The starting design was a 64-residue minibinder with two helices set against its target, a PadR family transcriptional regulator from Bacteroidota. All structures and binding effects described here were computed, not measured.

Target sequence: MTEEEIISWIFLSIALASQTEPANIQEISNIADGINHAIPNHKELQTSISWLSKQLLISKFEKKYQLTDLGKLEYEKASKSTNILFGIWKNLELRIENINKNN

Starting binder: MNLTPEEEQDWEEYDQFRPFRLGVKAKAEKFAKENGASKEEQEEILAIARKIGTEIFIEIIAAQ

Structure prediction before any mutation:
């Protein structure tokens, strides 16, 4: 998996895991496993969370994570054209690639 | 990356229980496959296995 594919996978997992309330790392990891049939390793989670936090797309409070208003906007843009989970994931990947190109 | 001691402990706990979760997942996948589970049934079995594995993990941490 590319860096952008991993980051988008973890972002989608946070978005889904934190819909009603902020989510802890185990909840995020369980959603990620459901999406990709793979339990993310420490590095995949840590580097993705670090990147997403730096972009102000997620926030952390008391060991729980949720989308910021900017993160919610990015998720909405990615889900506007499709409700299919793989479609949302690929749209998020493209948006993250664009952010990386401009960085 | 500079992590706080608290963050380092959180990641150590994650790493400690990831092999357990992989084992539980492998057993659940084998069970579903051997019993001819549909794709939908397999997803349900795995979701249950994830939930139970998380509850067991929390109890193990609490006992330490």
């Amino acid at each position: 998996m590319t860096e952008e594919e991993i980051i988008s996978w973890i972002f989608l997992s946070i978005a889904l895991a934190s819909q009603t309330e902020p989510a802890n790392i185990q909840e995020i990891s369980n959603i990620a496993d459901g999406i990709n049939h793979a339990i993310p390793n420490h590095k995949e989670l840590q580097t993705s969370i670090s990147w997403l936090s730096k972009q102000l797309l997620i926030s952390k409070f008391e060991k729980k994570y949720q989308l910021t208003d900017l993160g919610k906007l990015e998720y909405e843009k990615a889900s506007k054209s499709t409700n299919i989970l793989f479609g949302i994931w690929k749209n998020l990947e493209l948006r993250i690639e664009n952010i990386n190109k401009n960085n | 990356m500079n992590l706080t001691p608290e963050e380092e402990q959180d990641w150590e706990e994650y790493d400690q229980f990831r092999p357990f979760r992989l084992g539980v997942k492998a057993k659940a996948e084998k069970f579903a496959k051997e019993n001819g589970a549909s794709k939908e049934e397999q997803e349900e079995i795995l979701a249950i296995a994830r939930k139970i594995g998380t509850e067991i993990f929390i109890e193990i941490i609490a006992a330490q």

On the binder's first helix, Trp11 and Tyr14 lay against target Ile25, His42 and Leu45, while Arg18, Leu22 and Lys25 followed the target loop around Ile39. Acidic residues early in that helix faced target Lys60 and Lys63. The second helix reached target Gln26, Asn30 and Asp33. This design was the first baseline, meaning the best so far, from which each new design was made and against which it was judged.

## Design 1: Leu3 to Phe

Leu3, in the binder's opening loop, only grazed target Gln46. With Phe there, predicted affinity fell sharply. The ring rested against Gln46, but binder Tyr14 lost contact with target Asn41, so the added bulk may have shifted the first helix.

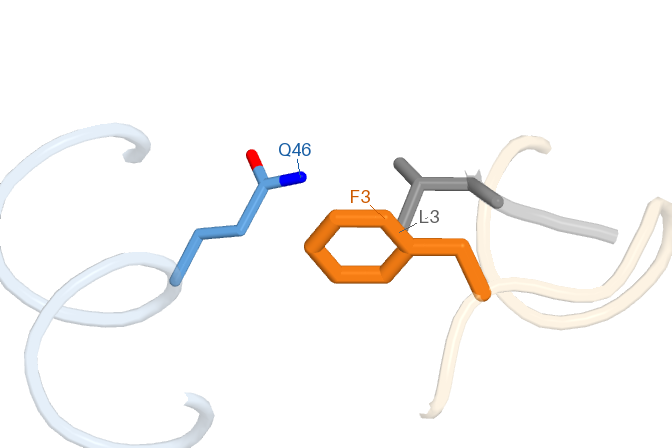
Leu3 to Phe beside target Gln46, with the old side chain gray, the new one orange and target residues blue. Throughout, dashed lines are the polar contacts of just the one model drawn; a bond that most other predictions lack is treated as absent in the text.

## Design 2: Glu6 to Tyr and Arg50 to Leu

Binder Glu6, in the first helix, touched target Lys63. Arg50, in the second, lay against target Asn30 and formed a salt bridge with Asp33. Replacing both gave a much poorer predicted binder that could not be placed reliably. Losing the bridge may have mattered, but the two effects could not be separated.

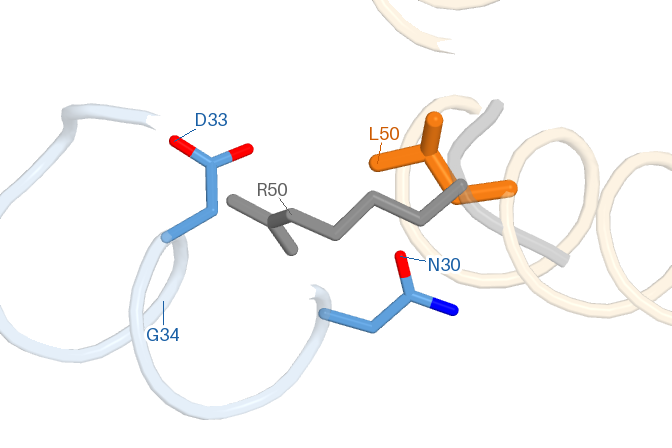
Arg50 to Leu with target Asn30, Asp33 and Gly34.

## Design 3: Lys25 to Tyr

Binder Lys25 paired its charge with target Asp33, touched Ile39 and hydrogen-bonded to the His37 backbone. Tyr was predicted to impair binding severely, and no dependable bound arrangement emerged. A rigid, neutral ring probably could not replace a flexible chain with a positive tip.

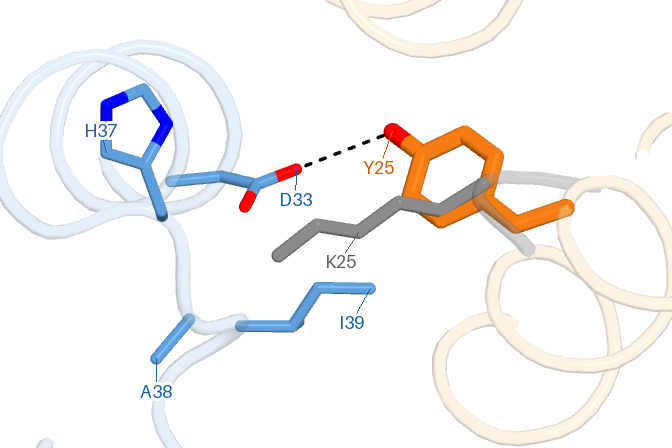
Lys25 to Tyr with target Asp33, His37, Ala38 and Ile39.

## Design 4: Tyr14 to Thr

Binder Tyr14 nestled among target Ile25, Gln26, Asn41, His42 and Leu45, hydrogen-bonding to Ser29 and the Pro40 backbone. With Thr, the modelled interface deteriorated greatly and the binder's placement became uncertain. Thr also has a hydroxyl, but was presumably too short to fill the ring's space.

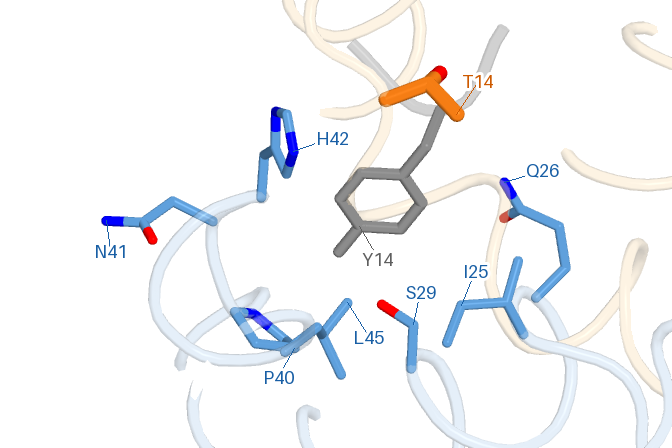
Tyr14 to Thr, overlaid on the baseline pose, among target residues including Ile25, Ser29, His42 and Leu45.

## Design 5: Glu6 to Ala and Glu43 to Pro

Binder Glu6 leaned on target Lys63, and Glu43, in the second helix, brushed target His37. Predicted affinity fell steeply for the pair, leaving no trustworthy contacts to inspect. Proline can disrupt a helix and Ala removed a negative charge near Lys63, so either could have been responsible.

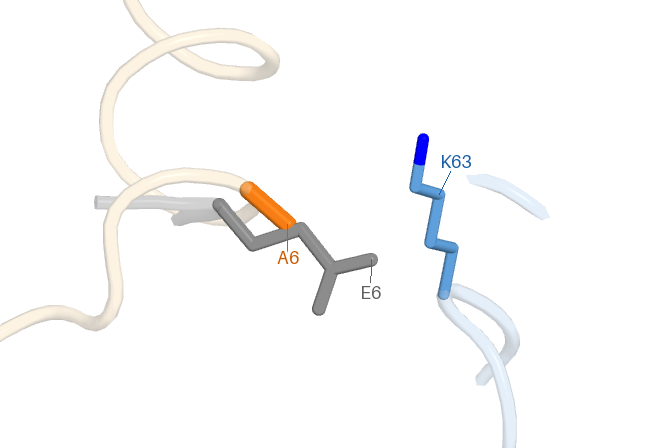
Glu6 to Ala beside target Lys63.

## Design 6: Lys25 to His

His replaced the binder lysine that linked target Asp33 and the His37 backbone. This was a far poorer predicted binder. His25 hydrogen-bonded to Asp33 and touched target Ile39, and binder Glu43 settled against His37, but the salt bridge and backbone bond were gone. As with Tyr, the missing charge and flexible reach were the likely cause.

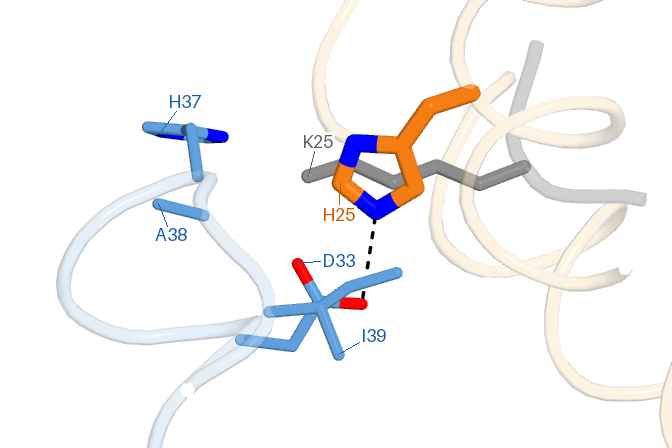
Lys25 to His with target Asp33, His37, Ala38 and Ile39.

## Design 7: Phe57 to Leu

Phe57, on the binder's second helix, rested on target Gln26. Leu left predicted affinity essentially unchanged, and the baseline kept Phe. Leu57 only skimmed Gln26, and binder Tyr14 also lost touch with it, suggesting that these contacts contributed little.

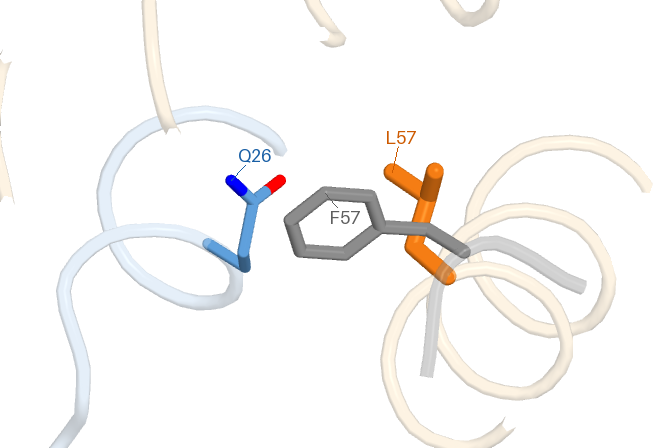
Phe57 to Leu beside target Gln26.

## Design 8: Gln16 to Glu

Gln16, on the binder's first helix, had no lasting contact with the target. Glu was predicted to impair binding greatly, and the complex had no reliable arrangement. The contacts did not explain this, though extra negative charge might have destabilized an already acidic helix.

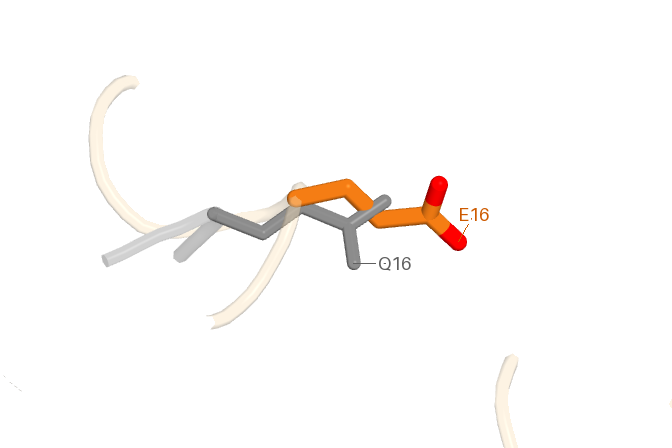
Gln16 to Glu, overlaid on the baseline pose, with no target residue near enough to draw.

## Design 9: Ile58 to Gln

Ile58, on the binder's second helix, made no consistent target contact. With Gln, predicted affinity rose, and this design became the baseline. Gln58 had no regular partner in this model either, while binder Arg21 took over from Tyr14 in resting against target Gln26. The benefit may have been indirect.

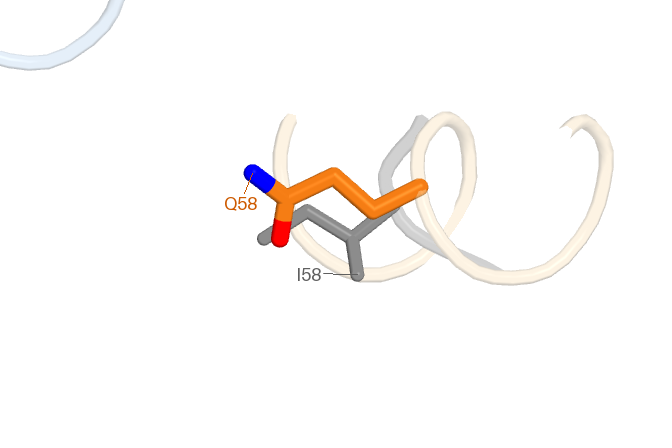
Ile58 to Gln, with no target residue near enough to draw.

## Design 10: Lys25 to Leu

In the new baseline, binder Lys25 still held target Asp33 and the His37 backbone. The modelled interface deteriorated badly with Leu, and the binder found no clear position. Leu can make neither polar interaction, which supported the inference drawn from Tyr and His that this spot favored a long, positive side chain.

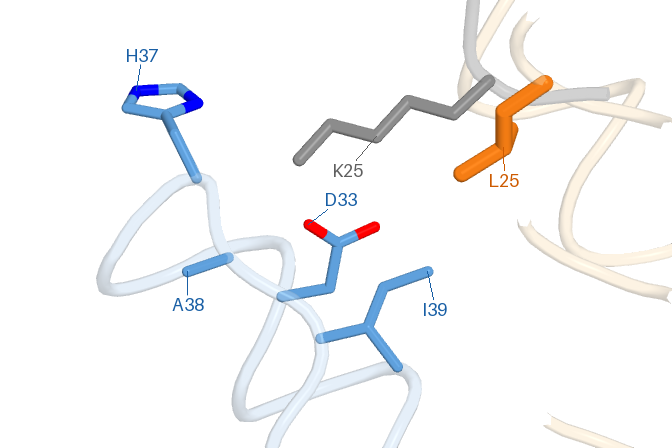
Lys25 to Leu with target Asp33, His37, Ala38 and Ile39.

## Design 11: Tyr14 to Thr

With Gln58 present, binder Tyr14 touched target Asn41, His42 and Leu45 and kept its hydrogen bonds to Ser29 and Pro40. Thr again made a much poorer predicted binder with no dependable placement, probably because the space still needed a large side chain.

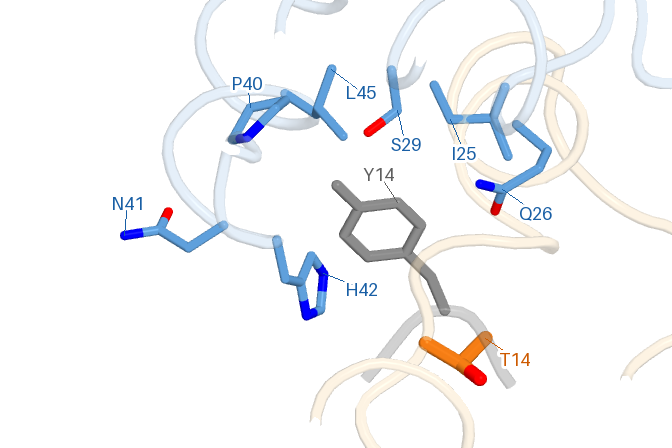
Tyr14 to Thr, overlaid on the baseline pose, among target residues including Ser29, Pro40, His42 and Leu45.

## Design 12: Tyr14 to Phe

This substitution removed only the hydroxyl through which binder Tyr14 bonded to target Ser29 and Pro40. It was predicted to improve binding and joined Gln58 in the baseline. Phe14 sat against target Ile25, Ser29, His42 and Leu45.

Elsewhere, binder Asp10 and Arg21 gained salt bridges to target Lys60 and Asp33 respectively, and binder Glu13 hydrogen-bonded to target Gln26. Arg21 gave up contacts with target Gln26 and Ser29, and binder Glu6 lost a bridge to target Lys63. Read alongside Thr, the result suggested that the ring was what mattered. A buried hydroxyl must shed water, a cost its hydrogen bonds may not repay.

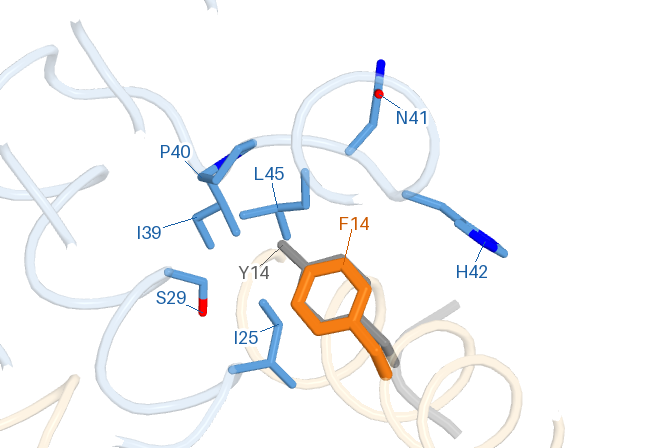
Tyr14 to Phe among target residues including Ile25, Ser29, His42 and Leu45.

## Design 13: Leu3 to Ser

Binder Leu3 still made glancing contact with target Gln46. Predicted affinity fell a long way with Ser, which did not engage the target. Among other shifts, binder Glu13 and Phe57 lost hold of target Gln26. Since Phe also fared badly, a medium-sized hydrophobic residue may have best supported this end of the binder.

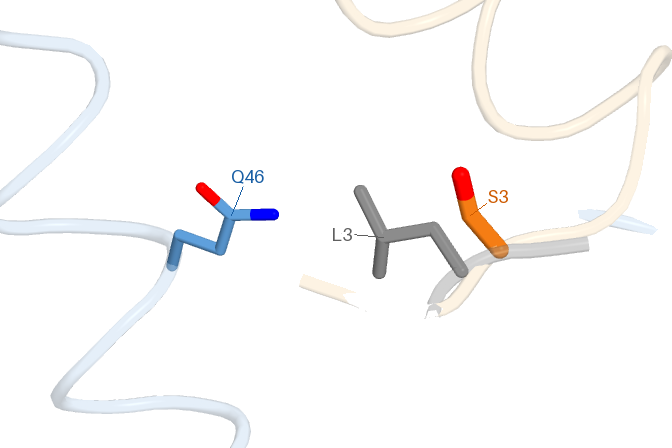
Leu3 to Ser beside target Gln46.

## Design 14: Arg18 to Ile

Binder Arg18 stretched along target Ile39, Pro40 and Asn41, hydrogen-bonding to the backbone of the first two. With Ile, the modelled interface deteriorated severely. Ile18 made no lasting contact, and several binder contacts with target Gln26 vanished too. A short, nonpolar side chain cannot donate hydrogen bonds to backbone carbonyls, so an anchor was probably lost.

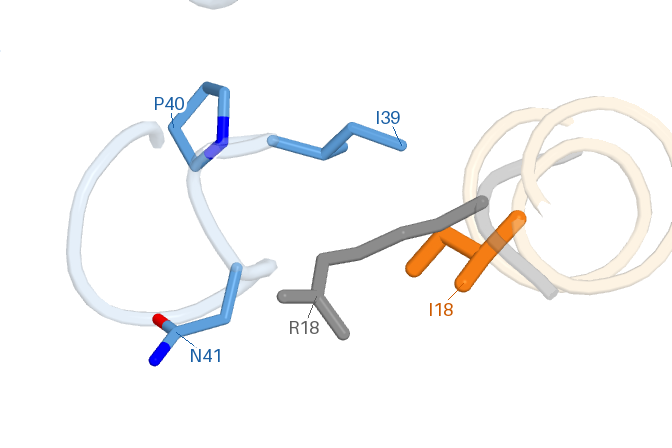
Arg18 to Ile with target Ile39, Pro40 and Asn41.

## Design 15: Gln58 to Leu

In this baseline, binder Gln58 hydrogen-bonded to target Gln26. Leu gave a far poorer predicted binder. It did not engage the target, and the three polar links gained with Phe14 disappeared. Gln had now outperformed both Ile and Leu, suggesting a preference for a polar side chain here.

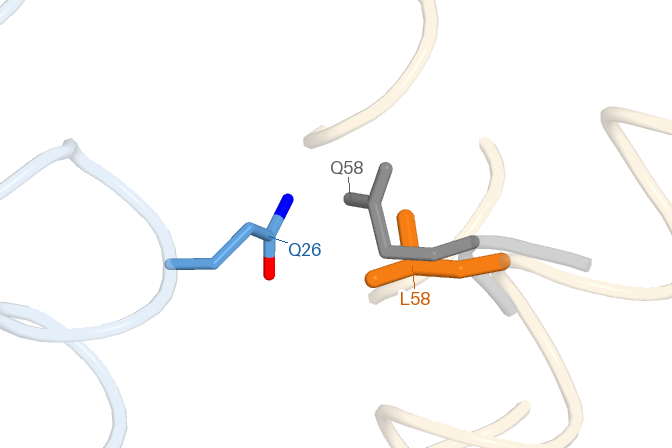
Gln58 to Leu beside target Gln26.

## Design 16: Phe17 to Val

Phe17, on the binder's first helix, lay against target Gln26. Val was predicted to impair binding heavily. It scarcely reached Gln26, and although binder Arg21 gained hydrogen bonds, both it and binder Asp10 lost a salt bridge. Val's smaller surface and weaker preference for helices may both have contributed.

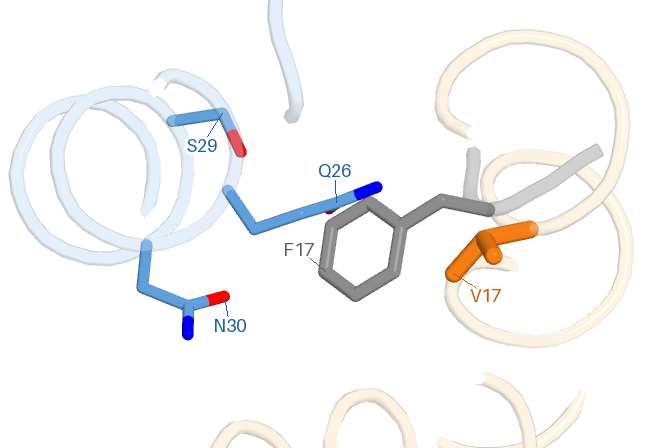
Phe17 to Val with target Gln26, Ser29 and Asn30.

## Design 17: Asp10 to Glu and Arg21 to Met

On the binder's first helix, Asp10 formed salt bridges with target Lys60 and Lys63, while Arg21 bonded to target Asn30 and Asp33 and touched Ile39. With both replaced, predicted affinity rose, and the pair was kept. Glu10 retained the Lys60 bridge, lay against Lys63 and reached target Tyr65 with a hydrogen bond. Met21 only brushed Asn30 and Ile39, and binder Glu13 lost its bond to target Gln26. Glu's extra length may have helped, or Met may have eased positive crowding around Asp33, but neither was tested alone.

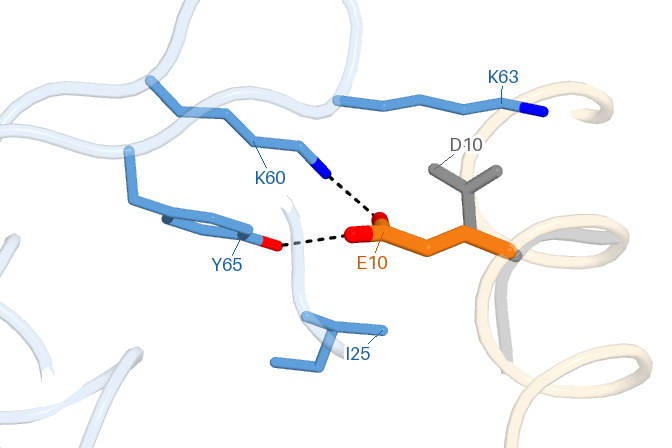
Asp10 to Glu with target Ile25, Lys60, Lys63 and Tyr65.

## What the predictions favored

Design 17 was the best overall and a far better predicted binder than the start. It carried Asp10 to Glu, Tyr14 to Phe, Arg21 to Met and Ile58 to Gln.

Final binder: MNLTPEEEQEWEEFDQFRPFMLGVKAKAEKFAKENGASKEEQEEILAIARKIGTEIFQEIIAAQ

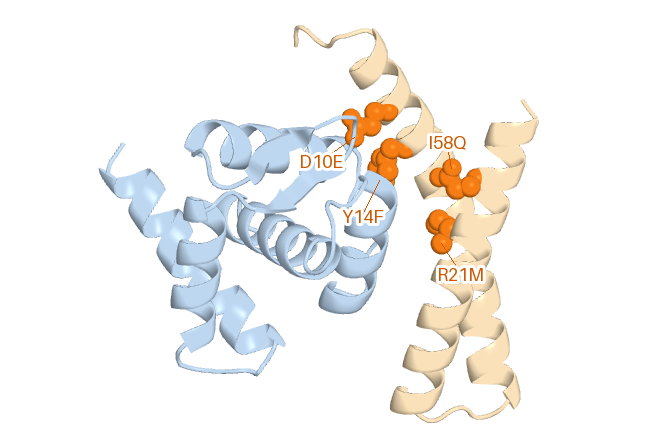
The final complex, with the target pale blue, the binder pale orange and side chains that differ from the start as orange spheres.

The predictions favored an aromatic center against target Ile25, His42 and Leu45, formed by binder Trp11, which was never varied, and Phe14. Beside it they favored long, positive side chains: Arg18 for the target's loop backbone and Lys25 for target Asp33 and His37. Near target Gln26, they preferred a ring at binder position 17 and polar Gln at 58, while 57 accepted Phe or Leu. Acidic residues at binder positions 7 and 10 met target Lys60, with Glu10 and Met21 supported only as a pair.

The predictions disfavored shrinking the rings at binder positions 14 and 17, removing the charge at 18 or 25, and placing Ile or Leu at 58. They also penalized Phe or Ser at 3 and Glu at 16, so a residue with little target contact was not necessarily free to change.